# Reading an Acidic Groove: Antibody Swaps against a Phosphopantetheine-Binding Protein

The target is a phosphopantetheine-binding protein from Streptomyces, possibly one domain of a longer protein. Proteins of this family carry their cargo on a flexible phosphopantetheine arm attached to a serine.

Target: MTHTTDSATQPEPTQEFLGVLREFLPALPAGEEPAPEATLASYGLDSLGSISLMLALEETLDMTFPEERLSAETFRTIGSLWQTVTEIRQAP

The binder is an antibody Fv, made of a heavy chain (VH) and a light chain (VL), each numbered sequentially from its first residue.

Starting binder, VH then VL: VH: QVQLKQSGAELVRPGASVKLSCKASGYTSNHLVMNWLKKRPGQGLEWIARILPVNGKVYYNENFKDKATLTAEKSSSNVYMQLSSLTSEDSAVYFCARFSADPSDGFVIGLGVWGTGTTVTVSS VL: DIVMTQSQKFMSTSGGDRVSITCKTSQNVGSRVAWFQQKPGQSPKLLIYSASTRHTGVSDRFTGSGSGTEFIFTISYAQSEDLADYFCHQDYSKSWTFGAGTKLELK

Here is the predicted structure of the unmutated complex.
């Protein structure tokens, strides 16, 4: 698990989350932890893919993205997506 | 420009199986999530299942897990639903549908792209 | 499953009037409600998503409002082409559900 950002702000991505990414983005390497700054577009994610990935995450992680969190910034990198997922799941 | 082309109407006998197809034309993506839905006259729509074509993973409505089987080609352009052990209760129009994802539309959280429907009639 | 209740099965219009359809949900679904129009022999057409956002190309005569457990769909000036079935849909839960629909008819 590789994490180059400040470790005090977010937990590391779970294997459940990474599992969804790997199933959804086959170009994502198996077995290696992707860098948080890696862009999802570099693994082939487009706008259709962002909506579909949202649905897969909601299903697997038993969560719901509020519409205000659905933006290009949220789906820009693995780190930004994971941070958003963590914030949603921790919200009261 | 994206249209979901569905296979033609089916007239089948009770106890048989039928396989319906749904194909996106125009722009396609390996990340498509395709849904199947059932509509009977006088009843609301029922969501059957969704499939992620890139890996074939399927999420079923519990009420349909013993009735429907979804498969897909790896290219994500063709999705199939097989209905088994047909009865008169399976007579319906079946739709495929997905969320809208035109890049100019931003994030559309809704089933904006539909197939034309396939009528299945189960006759005694 | 989340029950989507449209209390009116039929609504009548004489043309030019305001029509409002209510959808109540059995639990809080946030804003994850969509509204569809369906005419006989046609596929459903998405009008409103995220409770209040019009889908591209949808007339501004159609509006949606609400959050949580109560949602309202409104046609501000009903026209003959609006005669159709209208139904709500939630995609908040893993098992999507739909309202039974409200048929808009001519008086």
């Amino acid at each position: 698990m590789t994490h180059t950002t400040d470790s005090a702000t977010q937990p590391e991505p779970t294997q459940e989350f990474l599992g969804v990414l790997r199933e959804f983005l086959p170009a994502l390497p198996a077995g290696e932890e992707p860098a948080p700054e890696a862009t999802l577009a570099s693994y082939g994610l487009d706008s259709l893919g962002s909506i579909s990935l949202m649905l897969a995450l909601e299903e697997t992680l038993d969560m719901t993205f509020p519409e205000e969190r659905l933006s290009a910034e949220t789906f820009r990198t693995i780190g930004s997506l994971w941070q958003t997922v963590t914030e949603i799941r921790q919200a009261p | 420009q994206v249209q979901l082309k569905q296979s033609g109407a089916e007239l089948v006998r009770p106890g048989a199986s039928v396989k319906l197809s749904c194909k996106a034309s125009g722009y396609t993506s390996n990340h498509l999530v395709m849904n199947w839905l059932k509509k009977r006259p006088g009843q609301g729509l029922e969501w059957i299942a969704r499939i992620l074509p890139v890996n074939g993973k399927v999420y079923y409505n519990e009420n349909f897990k013993d009735k429907a089987t979804l498969t897909a080609e790896k290219s994500s352009s063709n999705v199939y639903m097989q209905l088994s052990s047909l009865t008169s209760e399976d007579s319906a129009v079946y739709f495929c549908a997905r969320f809208s994802a035109d890049p100019s539309d931003g994030f559309v959280i809704g089933l904006g792209v539909w197939g034309t429907g396939t009528t299945v009639t189960v006759s005694s | 499953d989340i029950v989507m209740t449209q209390s009116q099965k039929f609504m009548s219009t004489s043309g030019g009037d305001r029509v409002s359809i209510t959808c109540k949900t059995s639990q809080n679904v946030g804003s994850r409600v969509a509204w569809f129009q369906q005419k006989p022999g046609q596929s459903p057409k998405l009008l409103i998503y995220s409770a209040s956002t019009r889908h591209t190309g949808v007339s501004d005569r159609f509006t949606g409002s609400g959050s949580g457990t109560e949602f309202i769909f409104t046609i501000s000036y009903a026209q003959s082409e609006d005669l159709a079935d209208y139904f709500c849909h939630q995609d908040y839960s893993k098992s999507w559900t739909f309202g039974a629909g409200t048929k808009l008819e001519l008086k």

The site mixes two characters. Greasy residues, including the target's Phe24, Leu48, Ile51, Met54, Leu55, Leu70 and Phe75, lie among acidic ones: Glu23, Asp46, Glu58, Glu59, Asp62, Glu67 and Glu68. At the start, VH covers much of the greasy surface, while VL Arg32 and VL Lys94 reach acidic residues.

Every structure and outcome here is computed by a model, not measured at the bench. Each variant is compared with the running best, which changes only when a variant is predicted to bind better.

## VH Ala101→His with VH Phe107→Gln

VH Ala101 touches the target's Leu48. VH Phe107, in the same loop (CDR-H3), lies against Ser50, Ile51, Leu70, Ser71 and Phe75. Is the variant with both swaps predicted to bind the target more strongly?

No, it is predicted to bind much more weakly, and the starting design remains the running best. The model settles on no reliable pose, so new contacts can't be read. Replacing a greasy ring with polar glutamine plausibly costs packing, but the two swaps aren't separated.

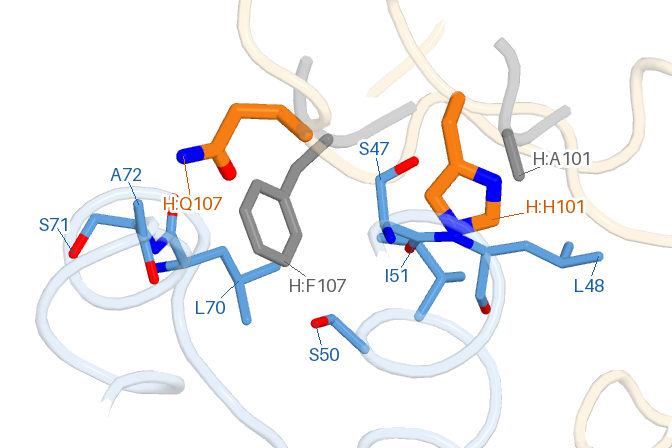
VH Phe107→Gln and Ala101→His near target residues Leu48, Ile51 and Leu70, with the old side chains gray, the new ones orange, the target blue, and the variant laid onto the earlier pose. In every panel, a dashed line is a polar contact in that particular model; the text follows the consensus of the predictions, so the two can differ.

## VH His31→Asn, Asn55→Arg, Lys57→Tyr and Phe107→Ile

VH His31 packs against Phe24, Leu25, Gly44 and Gly49, and its backbone hydrogen-bonds to Ser52. VH Asn55 bonds to the backbone of Glu23, VH Lys57 forms a salt bridge with Glu23, and VH Phe107 sits as before. Before I put this foursome on the order sheet, tell me: does it hurt binding to the target?

No, the prediction is essentially neutral, and the running best stays. Asn31 keeps Phe24 and the Ser52 bond, Arg55 packs on Glu23, Tyr57 moves to Glu59, and Ile107 keeps only Ser50 and Phe75. VL Tyr92 loses its Thr64 contacts, while VL Ser31 gains a backbone bond to Glu67. Gains and losses may offset one another; no single swap can be judged.

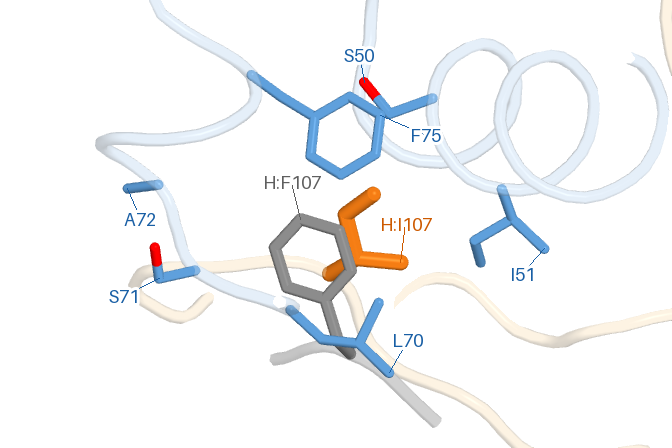
VH Phe107→Ile beside target residues Ser50, Ile51, Leu70 and Phe75.

## VH Tyr27→Phe

VH Tyr27, in CDR-H1, hydrogen-bonds to the target's Asp46. The swap removes its hydroxyl and keeps its ring. State whether VH Tyr27→Phe is favourable or unfavourable for binding.

Neither; it is predicted to be about neutral, and the running best stays. Phe27 packs on Leu48 instead, as VH Leu32 lets go of that residue. The ring's greasy contact probably makes up for the lost hydrogen bond.

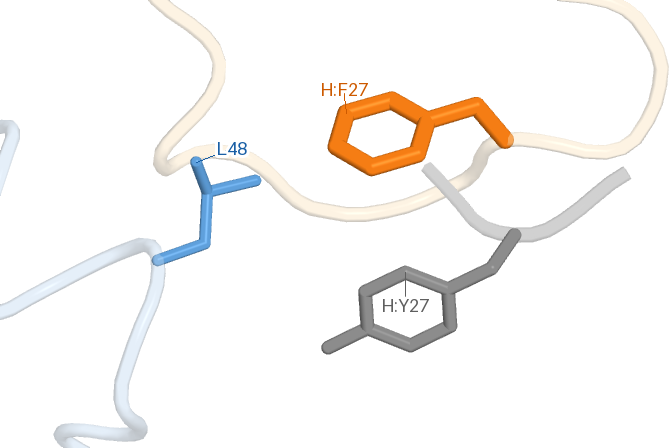
VH Tyr27→Phe near target residue Leu48, with the old binder laid onto the new pose.

## VH Phe107→Asp

Here VH Phe107, with its broad packing from Ser50 to Phe75, is swapped alone for a small, negatively charged residue. What happens to binding of the target when the binder carries VH Phe107→Asp?

Binding probably deteriorates badly, by the model's estimate, so the swap is not carried forward. No dependable pose emerges. A likely reason is that a negative charge suits neither the greasy surface nor the nearby glutamates.

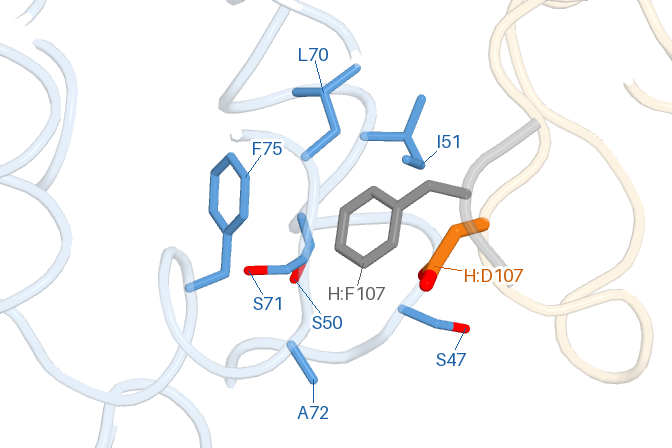
VH Phe107→Asp near target residues Ile51, Leu70 and Phe75.

## VH Leu32→Ile, Phe99→Tyr and Phe107→Trp, with VL Arg32→Thr

VH Leu32 packs on Leu48, VH Phe99 on Ile51 and Leu55, and VH Phe107 on its usual patch. VL Arg32 pairs with Glu58 in a salt bridge, and its side chain bonds to the backbone of Phe65. Would this set strengthen how the binder grips the target?

No, the grip is predicted to be far weaker, and the running best stays. The model again gives no trustworthy pose. Threonine has no charge to pair with Glu58, which may matter, but four swaps came together and none can be singled out.

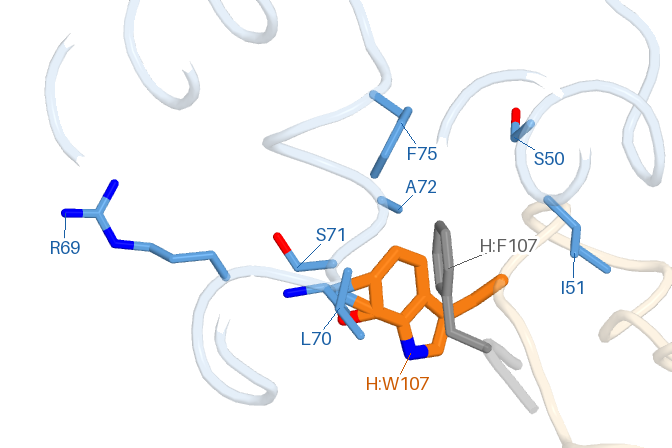
VH Phe107→Trp near target residues Ile51, Leu70 and Phe75.

## VH Tyr27→Arg

VH Tyr27 is back, hydrogen-bonded to Asp46, and the swap puts a positive charge in its place. Is the VH Tyr27→Arg variant predicted to bind the target more strongly?

No, it is predicted to bind much more weakly, and it is dropped. Opposite charges alone would have suggested a good match with Asp46, yet no reliable pose appears. Since phenylalanine was tolerated here, the aromatic ring probably matters more than the polar contact.

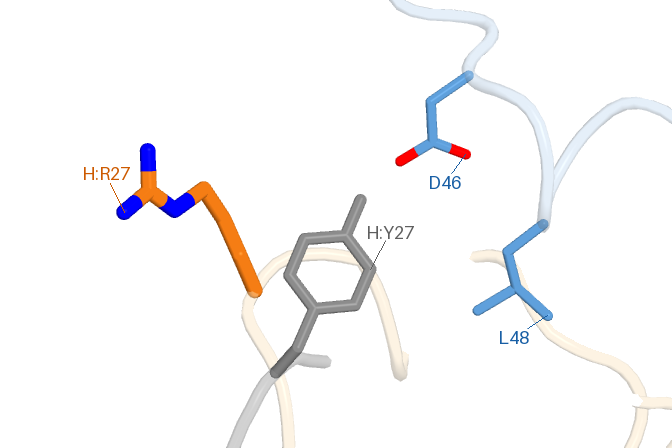
VH Tyr27→Arg near target residues Asp46 and Leu48, with the variant laid onto the earlier pose.

## VH His31→Phe, Gly106→Lys and Val108→Ile, with VL Thr53→Arg

VH His31 packs on Phe24, Leu25, Gly44 and Gly49. VH Gly106 and VL Thr53 have no steady target contact, and VH Val108 only grazes Ile51. Before I put these four on the order sheet, tell me: do they hurt binding to the target?

No, they are predicted to help, and all four enter the running best. Phe31 keeps the old contacts, including the backbone bond to Ser52, and adds Leu45. VL Arg53 forms a salt bridge with Glu67. Lys106 and Ile108 gain no firm contact. More greasy surface and a new charge pair are plausible contributors, though their shares are unknown.

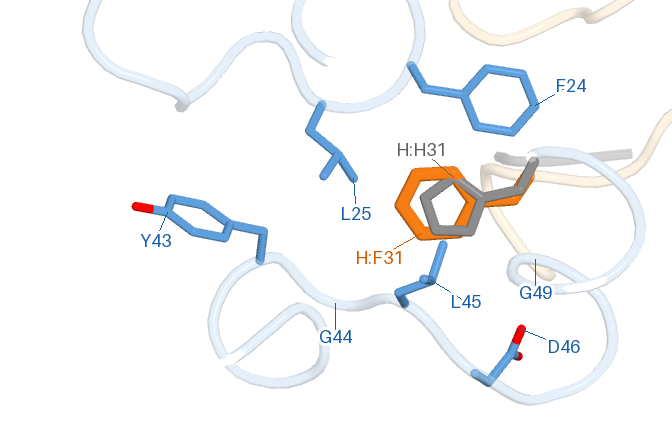
VH His31→Phe near target residues Phe24, Leu25, Gly44, Leu45 and Gly49.

## VH Phe31→Trp with VL Ser31→Gly

VH Phe31 now packs on Phe24, Leu25, Gly44, Leu45 and Gly49. VL Ser31, in CDR-L1, has no steady target contact. State whether this pair is favourable or unfavourable for binding.

Favourable, according to the prediction, and both swaps are carried forward. Trp31 keeps most of the packing, though not Leu25, and its side chain adds a hydrogen bond to the backbone of Gly44. VL Gly31 gains a backbone bond to Glu67. Tryptophan's large ring, which can also hydrogen-bond, suits this spot, but VL Gly31 may share the credit.

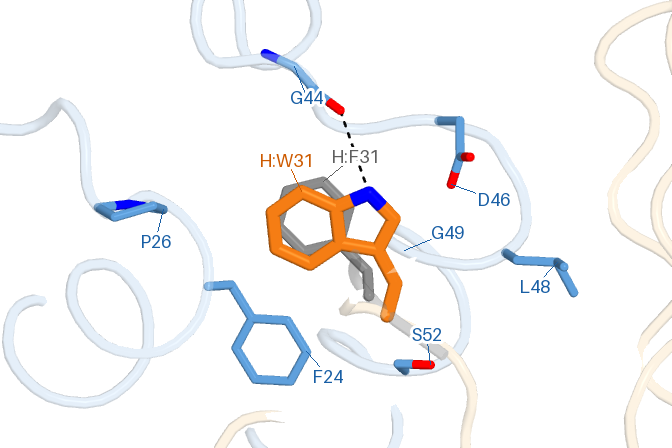
VH Phe31→Trp near target residues Phe24, Gly44, Leu48 and Gly49.

## VH Leu52→Met

VH Leu52, in CDR-H2, packs on the target's Phe24. What happens to binding of the target when the binder carries VH Leu52→Met?

Binding probably stays level, so the running best keeps its leucine. Met52 packs on Phe24 too. The two side chains are both greasy and similar in size, which likely explains the tie.

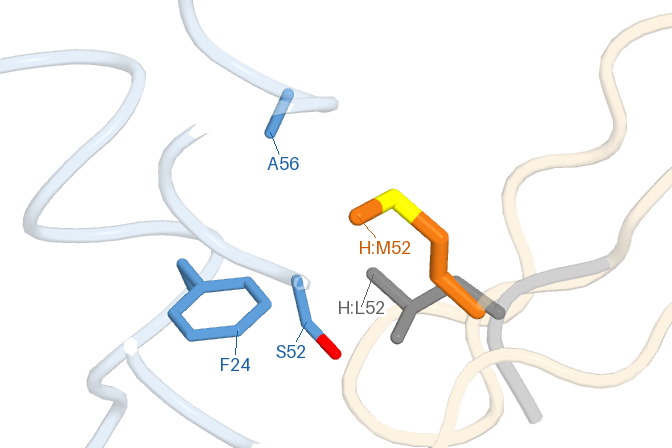
VH Leu52→Met near target residues Phe24, Ser52 and Ala56.

## VL Gly31→Lys with VL Arg32→Lys

VL Gly31 makes a backbone hydrogen bond to Glu67. VL Arg32 holds Glu58 by a salt bridge, bonds to the backbone of Phe65, and packs on Glu67 and Leu70. Would this pair strengthen how the binder grips the target?

No, the grip is predicted to weaken, and neither swap is kept. Lys32 preserves the salt bridge and the Phe65 bond but trades Glu67 and Leu70 for Thr64. Lys31 loses its backbone bond and merely brushes Glu67. Charge was not lost, so the missing contacts are the likelier cause.

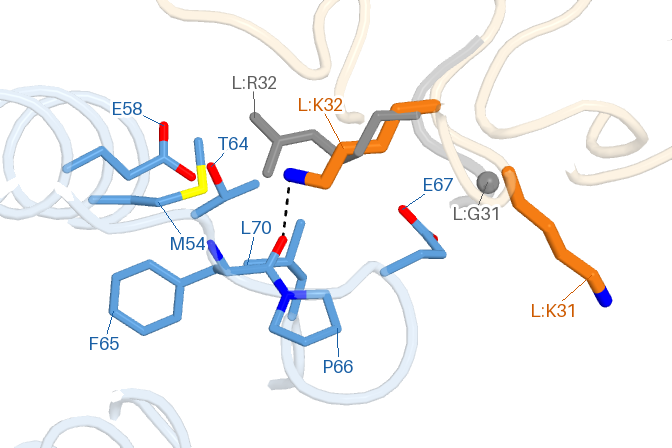
VL Arg32→Lys and Gly31→Lys near target residues Glu58, Thr64, Phe65, Glu67 and Leu70.

## VH Asp102→Asn with VH Asp105→Leu

These two CDR-H3 residues sit at the edge: VH Asp102 grazes Ser47 and VH Asp105 grazes Ala72. Is the variant with both swaps predicted to bind the target more strongly?

No, it is predicted to bind more weakly, and the running best stays. Neither new residue makes steady contact, and VH Ile109 loses its packing on Met54. Removing negative charge near an acidic target might have been expected to help, so the contacts leave this result largely unexplained.

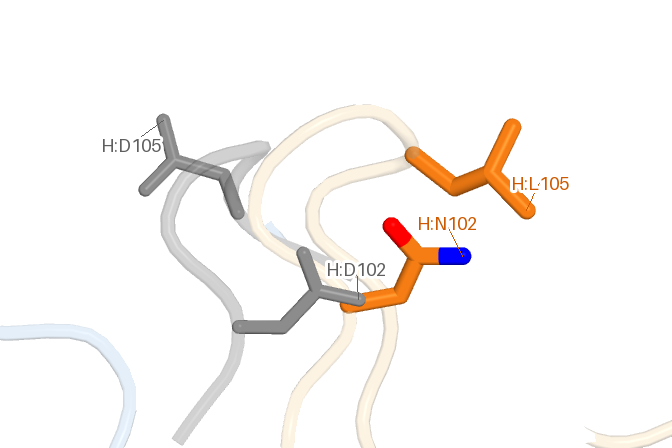
VH Asp102→Asn and Asp105→Leu, with no target residue close enough to be drawn.

## VL Gly31→Glu with VL Trp96→Glu

VL Gly31 holds Glu67 through its backbone, and VL Trp96 lightly touches Leu55. Before I put this pair on the order sheet, tell me: does it hurt binding to the target?

Yes, binding is predicted to suffer greatly, and both swaps are dropped. Glu31 keeps the backbone bond but brings its negative charge close to that of Glu67. Glu96 has no steady contact, and VL Lys94 loses its bond to the backbone of Glu59. Repulsion between like charges is a probable factor, though the swaps weren't tested apart.

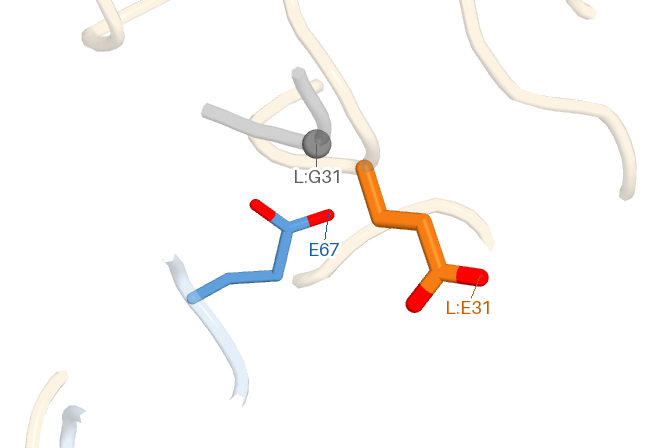
VL Gly31→Glu near target residue Glu67.

## VH Phe107→Arg

VH Phe107 still packs on Ser50, Ile51, Leu70, Ser71 and Phe75. This swap, made alone, trades the ring for a long, positively charged side chain. State whether VH Phe107→Arg is favourable or unfavourable for binding.

Favourable, by prediction, and Arg107 joins the running best. It gives up most of the greasy packing, keeps Ser71, and bonds through its side chain to the backbone of Glu67. Nearby, VH Phe99 gains Met54 and VH Val33 gains Leu55. A positive charge probably suits the neighbourhood of Glu67 and Glu68.

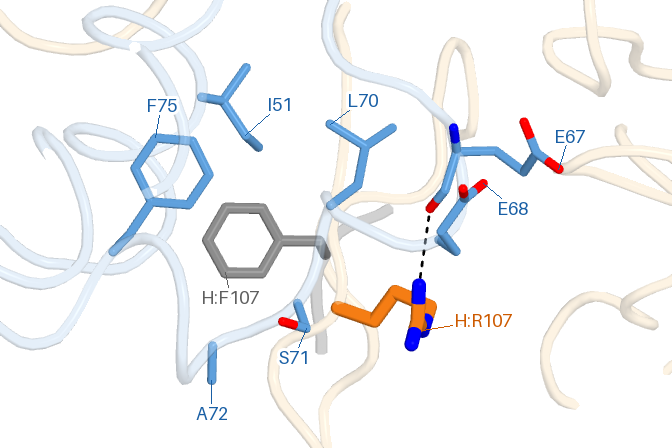
VH Phe107→Arg near target residues Glu67, Glu68, Leu70 and Ser71.

## VH Arg98→Gln with VH Phe99→Ser

VH Arg98 grazes Leu48, and VH Phe99 packs on Ile51 and Met54. What happens to binding of the target when the binder carries both swaps?

Binding probably deteriorates, so the running best is unchanged. Gln98 still grazes Leu48, but Ser99 keeps only Ile51. Serine is small and polar, a poor substitute for a ring among greasy neighbours, which may account for much of the loss.

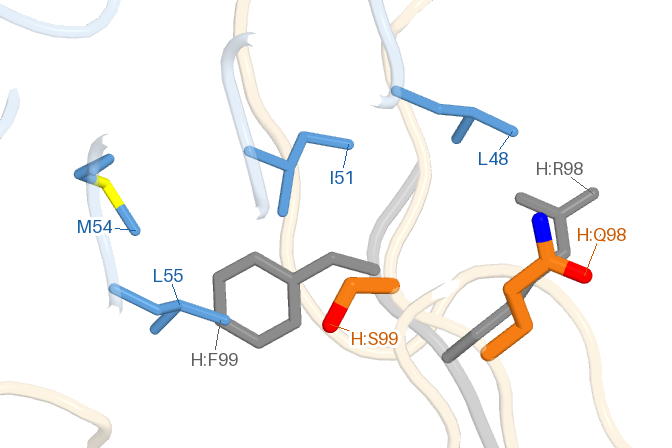
VH Phe99→Ser and Arg98→Gln near target residues Leu48, Ile51, Met54 and Leu55.

## VH Arg107→Tyr with VH Ile108→Pro

VH Arg107 bonds to the backbone of Glu67 and packs on Ser71. VH Ile108 now packs on Ile51, Met54 and Phe75, and shares a backbone-to-backbone hydrogen bond with Leu70. Would this pair strengthen how the binder grips the target?

No, the grip is predicted to weaken severely, and neither swap is kept. Tyr107 packs on Leu70, Ser71 and Ala72, but Pro108 only grazes Ile51. The lost charge at 107 and the lost contacts at 108 are both plausible causes, and they can't be separated.

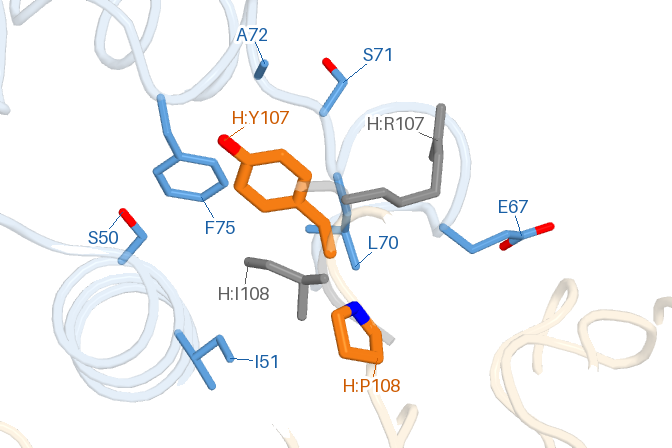
VH Arg107→Tyr and Ile108→Pro near target residues Ile51, Glu67, Leu70, Ser71 and Phe75.

## VH Leu52→Met and Arg107→Lys, with VL Ser50→Leu and Tyr92→Arg

VH Leu52 now packs on Ala56, and VH Arg107 holds the backbone of Glu67. VL Ser50 packs on Glu67, while VL Tyr92 packs on Thr64 and bonds to it through its backbone. Is this variant predicted to bind the target more strongly?

No, it is predicted to bind far more weakly, and the running best stands. Met52 keeps Ala56, VL Leu50 adds Leu70, and VL Arg92 adds a side-chain bond to Thr64. Lys107, however, has no steady contact, and VH Ile108 loses its backbone bond to Leu70. Lysine keeps the charge but not arginine's contacts, a possible cause among four swaps.

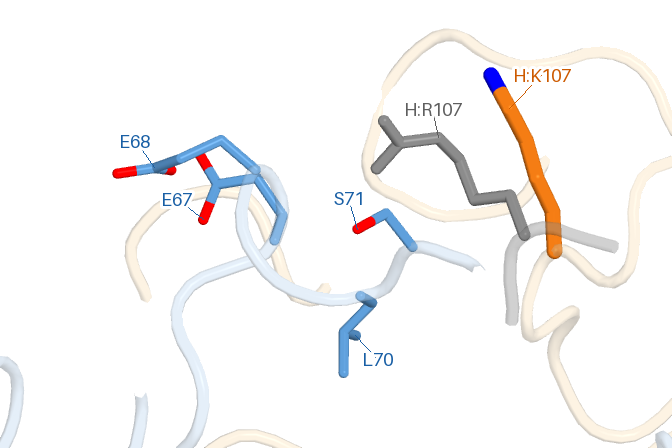
VH Arg107→Lys near target residues Glu67, Glu68, Leu70 and Ser71.

## The overall best

The best design is the VH Phe107→Arg variant. It also carries VH Trp31, Lys106 and Ile108, and VL Gly31 and Arg53, and is predicted to bind far more strongly than the start.

Final binder, VH then VL: VH: QVQLKQSGAELVRPGASVKLSCKASGYTSNWLVMNWLKKRPGQGLEWIARILPVNGKVYYNENFKDKATLTAEKSSSNVYMQLSSLTSEDSAVYFCARFSADPSDKRIIGLGVWGTGTTVTVSS VL: DIVMTQSQKFMSTSGGDRVSITCKTSQNVGGRVAWFQQKPGQSPKLLIYSASRRHTGVSDRFTGSGSGTEFIFTISYAQSEDLADYFCHQDYSKSWTFGAGTKLELK

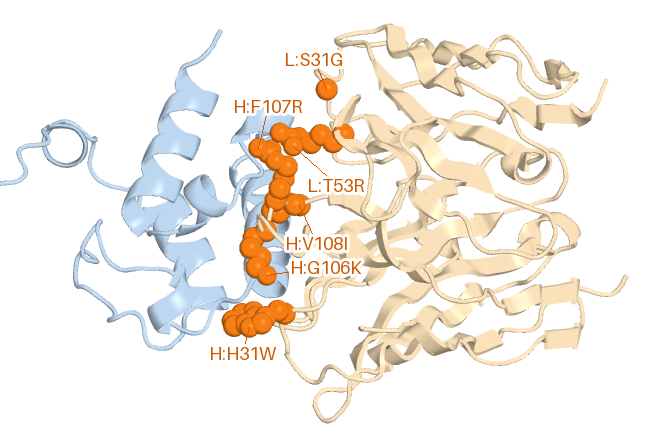
The whole final complex, with the target pale blue, the binder pale orange, and the side chains that differ from the start shown as orange spheres.

## What this target wants from a binder

The predictions favor aromatic residues in CDR-H1. VH 27 appears to need a ring, since phenylalanine is tolerated and arginine is not. At VH 31, large rings that cover Phe24, Leu45 and Gly49 appear in both improved sets that changed it, though always with other swaps.

In CDR-H3, arginine is the favored residue at VH 107. Aspartate alone is strongly disfavored, and glutamine, tryptophan, tyrosine and lysine all appear in much weaker combinations. Beside it, greasy side chains at VH 99 and 108 fit Ile51 and Met54; serine and proline there came with losses, each alongside another swap. VH 52 accepts leucine or methionine.

On VL, arginine at 32 reaches Glu58 and the backbone of Phe65, and both sets that replaced it were predicted to be weaker. Glycine at VL 31 meets Glu67 through its backbone, while lysine and glutamate there appeared in weaker pairs.

Above all, avoid placing new negative charge against this acidic surface. Positive charge is no cure-all, though: it seems to help only where the side chain also finds a contact to hold.